# Mutations in a minibinder against a DjlA N-terminal domain protein

The target was the co-chaperone DjlA N-terminal domain-containing protein from Pseudomonadota.

Target sequence: MKENRDYLEMSFHSINCFANDGTLDVNELEKILDIAKRDGVVDDNEKRVLSNIIGRLSDKELRGELRRRVDELKAEYDL

Starting binder sequence: SLNNSLERKRLIRRLLRRIVRLIRRARRLAERKAAAAGPGGISKAAIRIMRVVEQSIALVIENFINIKVLEQVEADFERALQQ

All structures and binding outcomes described here were predicted computationally, and none was measured.

## 1. L16F

For binding to the target, L16F was predicted to be strongly detrimental. In the starting design, Leu16 on the binder's first helix lay against target Ala19. With phenylalanine there, the binder could not be placed reliably, perhaps because the ring needed more room than the site offered. The starting design remained the incumbent.

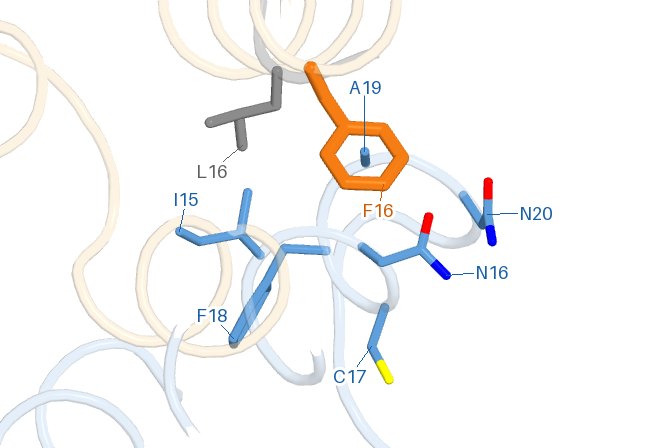
L16F overlaid on the incumbent's pose, with the old side chain gray, the new one orange and target residues Ile15 to Asn20 blue. Dashes in these pictures mark polar contacts in a single prediction; the discussion ignores those that don't recur across predictions.

## 2. I23M

For this binder, I23M severely hindered predicted binding. Ile23, also on helix 1, had rested on target Phe12, and the methionine variant gave no convincing complex. Both side chains are hydrophobic, so I suspect that the longer, more flexible one fitted poorly beside the ring.

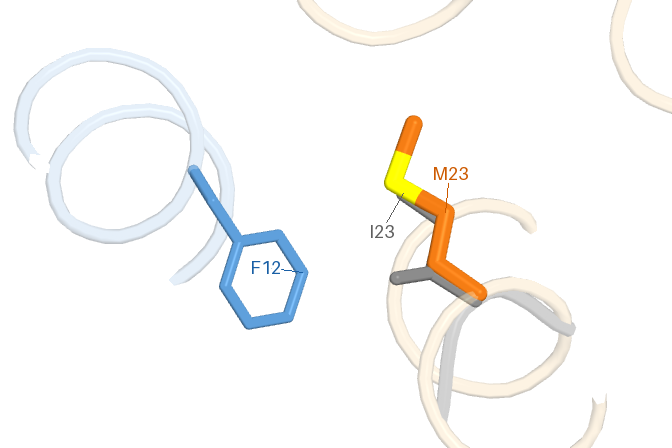
I23M superimposed on the incumbent's pose, beside target Phe12.

## 3. L16M and E54Q

The variant with L16M and E54Q was expected to lose much of its affinity for the target. Binder Leu16 had touched target Ala19, while Glu54 on helix 2 had formed a salt bridge with target Arg5 and leaned on Leu8. No dependable binding mode emerged. Glutamine lacks the charge for that bridge, but either mutation could have been responsible.

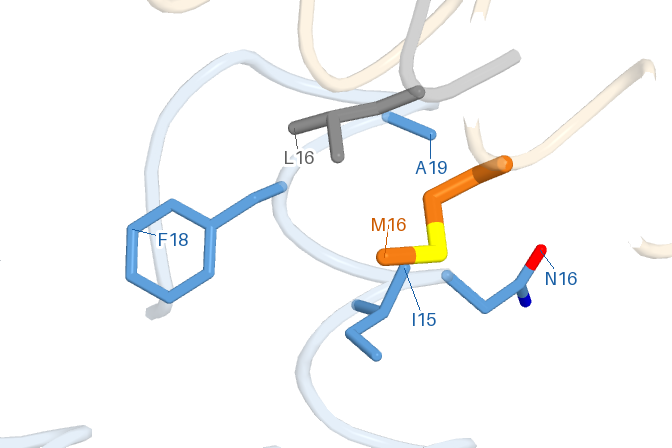
L16M laid onto the incumbent's pose, with target Ile15, Asn16, Phe18 and Ala19.

## 4. V60W

In the V60W variant, the modelled interaction with the target was greatly weakened. Val60 on the binder's second helix had made a simple aliphatic contact with target Ile15. Tryptophan left the docking uncertain, plausibly because its indole was too large for the space valine had filled.

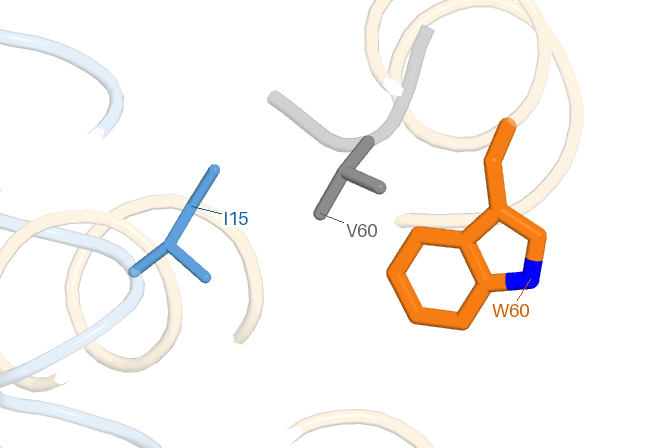
V60W overlaid on the incumbent's pose, next to target Ile15.

## 5. I61D

I'd call I61D a predicted winner for binding the target. Ile61 on helix 2 had sat against target Ser11 and made a backbone hydrogen bond to target Arg56. Aspartate kept both, adding a hydrogen bond to target Asn52 and a salt bridge with Arg56. The carboxylate probably satisfied polar neighbours to which isoleucine had little to offer.

Elsewhere, binder Glu54 gained packing against target Arg5, and binder Arg13 stopped packing against target Ala19. This design became the incumbent.

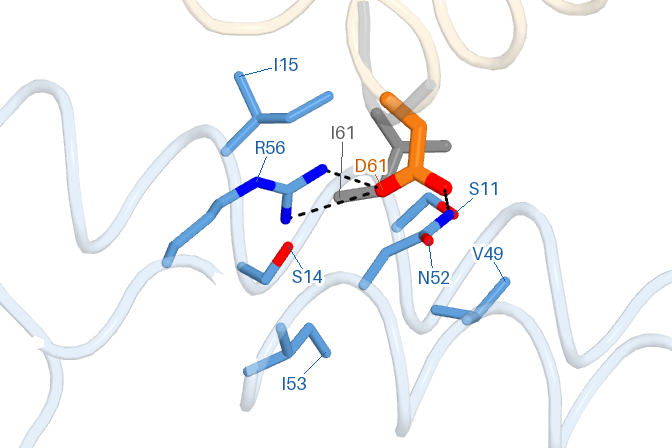
I61D among target residues including Ser11, Asn52 and Arg56.

## 6. E54L and F64M

Engineered into the incumbent, the E54L and F64M mutations sharply loosened predicted binding. Binder Glu54 had paired with target Arg5 and touched Leu8, while Phe64, in a binder loop, had nestled against target Ile15, Phe18 and Arg56. The variant had no trustworthy pose. A charge and an aromatic ring were removed together, so I could not divide the blame.

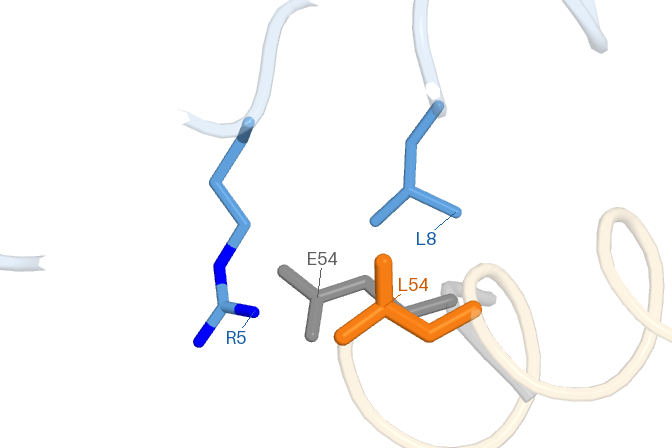
E54L superimposed on the incumbent's pose, with target Arg5 and Leu8.

## 7. I23S

For binding to the target, I23S was computed to be detrimental. Where binder Ile23 had packed against target Phe12, serine only grazed the ring. Binder Arg17 also lost its hydrogen bond to the backbone of target Ala19. A small polar residue presumably covered too little of Phe12, although, unlike methionine in design 2, it still gave an interpretable complex.

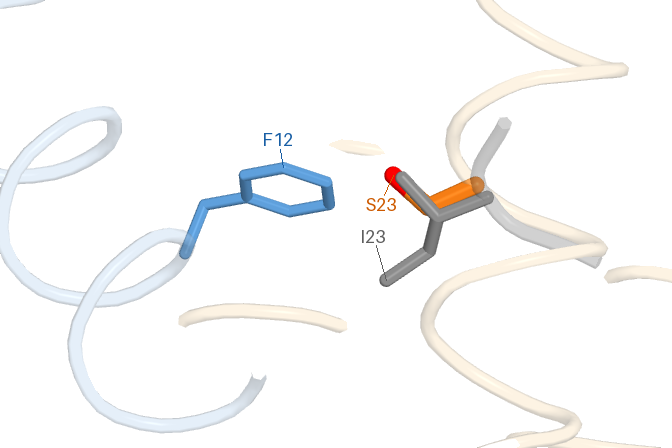
I23S beside target Phe12.

## 8. L59K

For this binder, L59K greatly hindered modelled binding. Leu59 on helix 2 had no persistent contact with the target, yet lysine left the complex without a reliable arrangement. The contacts did not explain this, though a new charge might have disturbed the packing of the binder's own helices.

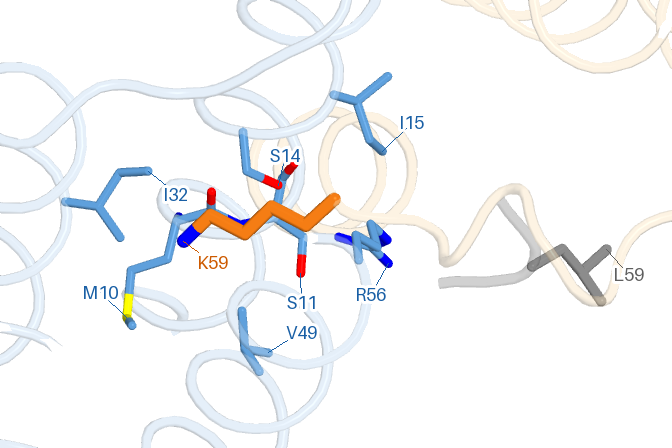
L59K laid onto the incumbent's pose, with target residues including Ser11, Ile15 and Arg56.

## 9. L16W and V20W

The variant with L16W and V20W was predicted to suffer a large loss of affinity. On binder helix 1, Leu16 had met target Ala19, and Val20 had fitted among target Phe12, Ile15 and Asn16. No credible docking remained. Tryptophans on successive turns probably overfilled this face, although their separate effects were not resolved.

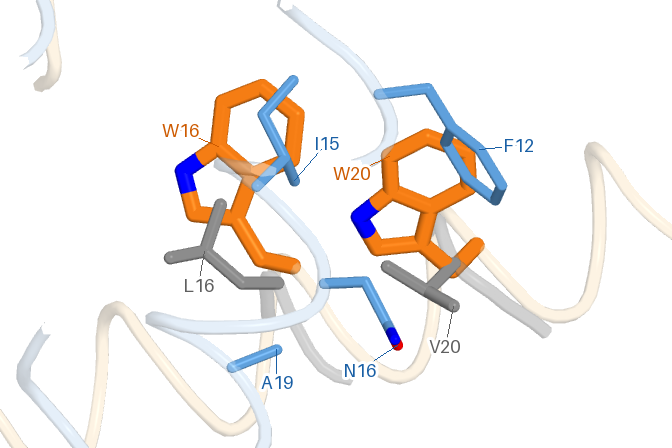
L16W and V20W overlaid on the incumbent's pose, with target Phe12, Ile15, Asn16 and Ala19.

## 10. E54D

In the E54D variant, the computed interaction with the target was strengthened. Like the glutamate before it, binder Asp54 formed a salt bridge with target Arg5 and touched Leu8, though it no longer packed against Arg5. No new contact accounted for the gain. My guess is that the shorter side chain held the same charge pair with less flexibility to give up. The incumbent now carried I61D and E54D.

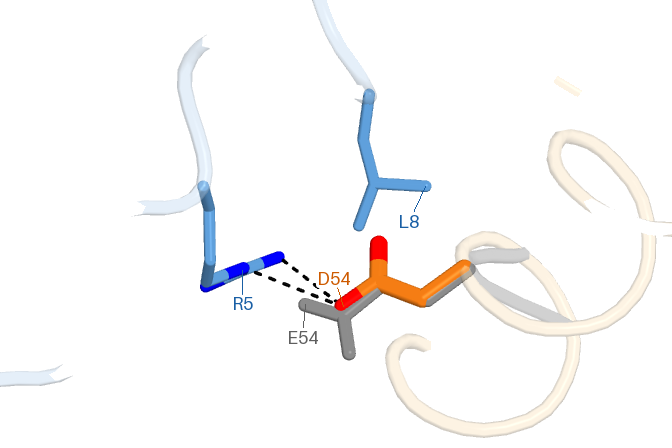
E54D with target Arg5 and Leu8.

## 11. E62Y

I'd call E62Y a predicted loser for binding the target. Glu62 on helix 2 had made a salt bridge with target Arg48 and a hydrogen bond to target Asn52. Tyrosine found no lasting partner, which suggested that a neutral ring was a poor substitute for a carboxylate at this polar patch.

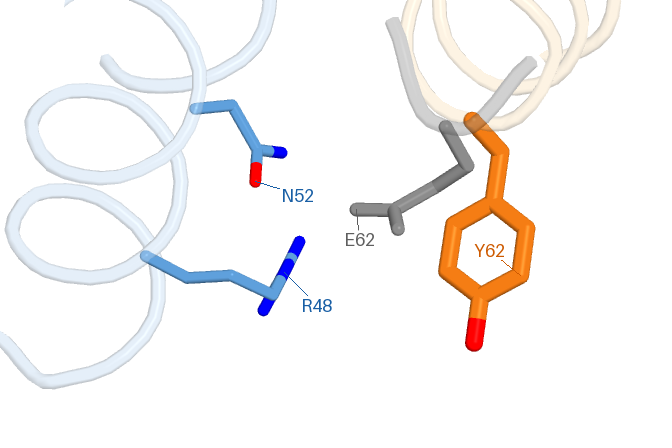
E62Y with target Arg48 and Asn52.

## 12. R24P and D61G

Introduced into the incumbent, R24P and D61G drastically loosened modelled binding. Arg24 on helix 1 had lain against target Phe12 and hydrogen-bonded to Asn16, and proline did neither. Binder Gly61 kept the backbone hydrogen bond to target Arg56 but lost aspartate's salt bridge and its contacts with target Ser11 and Asn52.

Binder Val20 and Arg27 also came away from target Phe12, and binder Glu62 lost its hydrogen bond to target Asn52. Proline may have distorted the helix, but this design alone could not separate the mutations.

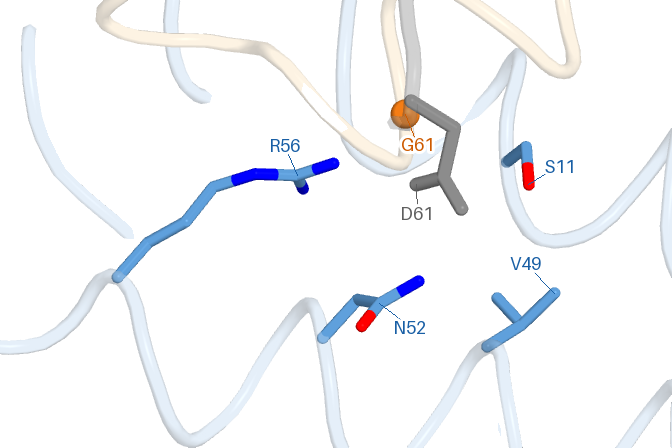
D61G with target Ser11, Val49, Asn52 and Arg56.

## 13. F64E

For binding to the target, F64E was predicted to be highly detrimental. In the binder's loop, glutamate still touched target Phe18 and Arg56, lost phenylalanine's contact with Ile15 and gained a salt bridge with Arg56. I inferred that the new pairing could not repay the cost of putting a charge in place of a ring on a partly hydrophobic surface.

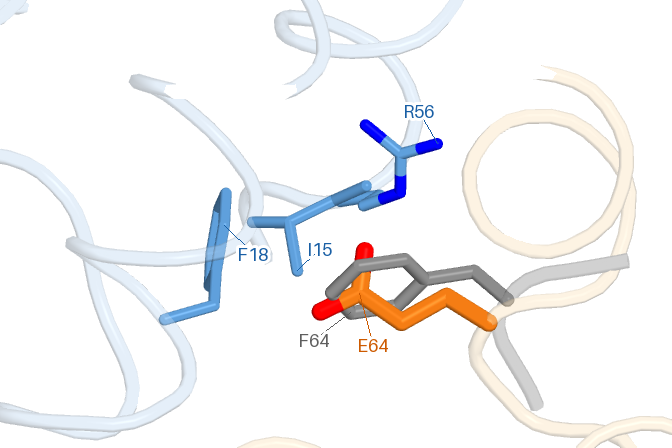
F64E with target Ile15, Phe18 and Arg56.

## 14. D61G

For this binder, D61G alone hindered predicted binding. Glycine again retained only the backbone hydrogen bond to target Arg56, giving up the salt bridge, the hydrogen bond to target Asn52 and the packing on Ser11. Binder Glu62 gained packing against target Arg48, evidently without making up the difference. The setback was smaller than in design 12, implying that R24P had added damage there.

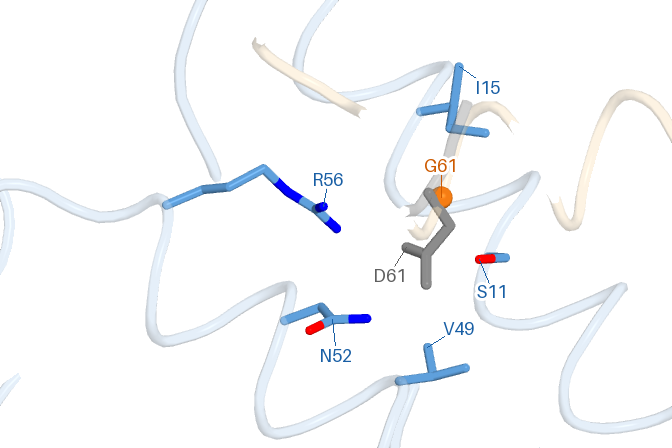
D61G with target Ser11, Ile15, Val49, Asn52 and Arg56.

## 15. D61T

The D61T variant was expected to lose a great deal of affinity. Binder Thr61 kept the packing on target Ser11 and the backbone hydrogen bond to Arg56, and added a hydrogen bond to Ser11. However, the salt bridge with target Arg56 and the bond to Asn52 disappeared, and binder Phe64 slipped off target Ile15. This again pointed to the carboxylate's importance, though the contacts did not clearly show why threonine fared worse than glycine.

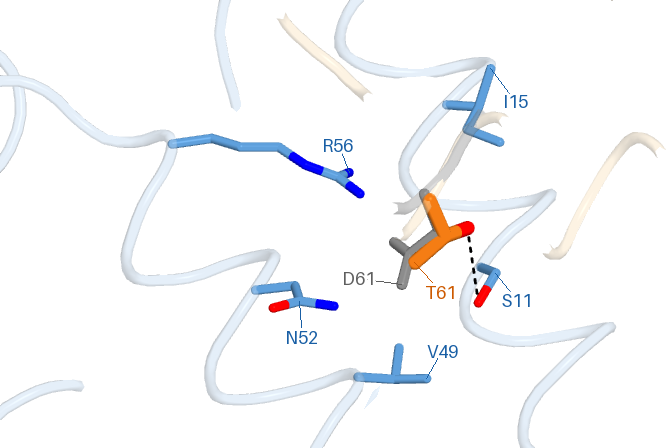
D61T among target residues including Ser11, Asn52 and Arg56.

## 16. V60Y

In the V60Y variant, the predicted interaction with the target was severely weakened. Tyrosine kept valine's contact with target Ile15 and reached Arg56, packing against it and forming a hydrogen bond. Binder Leu16 also picked up target Ile15 and Phe18.

In exchange, binder Ile57 left target Phe12, binder Asp61 left target Ser11, and binder Glu62 lost its salt bridge with target Arg48. Together with V60W, this suggested that a large ring here unseated helix 2.

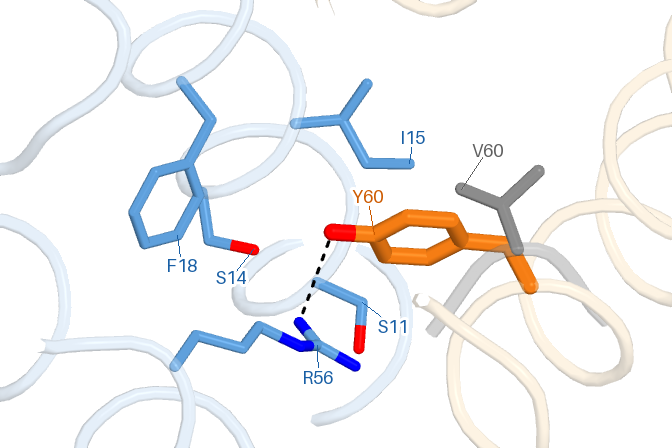
V60Y with target Ser11, Ser14, Ile15, Phe18 and Arg56.

## 17. I65Y and F77L

I'd call the combination of I65Y and F77L a winner for predicted binding. Ile65 in the binder's loop had made no regular contact with the target, and tyrosine only brushed target Arg56. Position 77, on helix 3, had no sustained target contact before or after, while binder Phe64 lost its packing on target Ile15.

These contacts did not explain the improvement. An effect on the binder's own fold was possible, but neither mutation was tested alone. Both were carried forward.

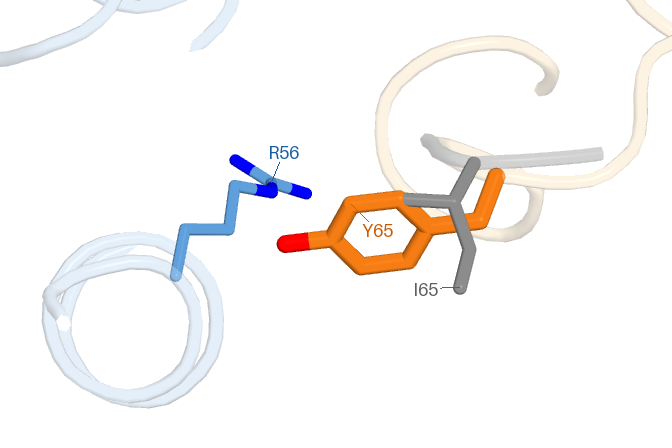
I65Y beside target Arg56.

## The best design

Design 17 was the best overall, carrying E54D, I61D, I65Y and F77L. Its predicted binding was far better than that of the starting design, and its interface was modelled with confidence.

Final binder sequence: SLNNSLERKRLIRRLLRRIVRLIRRARRLAERKAAAAGPGGISKAAIRIMRVVDQSIALVDENFYNIKVLEQVEADLERALQQ

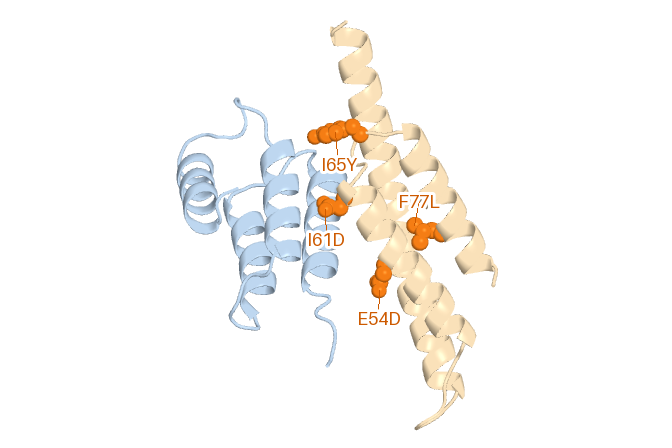
The whole final complex, with the target pale blue, the binder pale orange and the side chains changed by E54D, I61D, I65Y and F77L as orange spheres.

## What this target wants from a binder

The predictions favored modestly sized aliphatic side chains over target Leu8, Phe12, Ile15 and Ala19, supplied by binder Leu16, Val20, Ile23, Ile57 and Val60. Arginines on helix 1 bordered this patch: Arg13 and Arg24 hydrogen-bonded to the target's Asn20 backbone and Asn16, respectively, while Arg17 touched target Ala19 and Arg27 touched target Phe12. In the binder's loop, phenylalanine was preferred at position 64, against target Phe18 and Arg56.

They also favored acidic residues facing the target's arginines, with binder Asp54 opposite Arg5, Asp61 opposite Arg56 and Glu62 opposite Arg48. Aspartate outperformed glutamate at position 54, and isoleucine, glycine and threonine at position 61. Binder Tyr65 and Leu77 were supported only as a pair.

The models argued against aromatic bulk at binder positions 16 and 60, methionine or serine at 23, lysine at 59, removal of the acids at 61 and 62, and probably proline within helix 1. An added polar contact was not enough by itself: F64E, D61T and V60Y each made one while giving up other contacts, and each was predicted to bind far worse.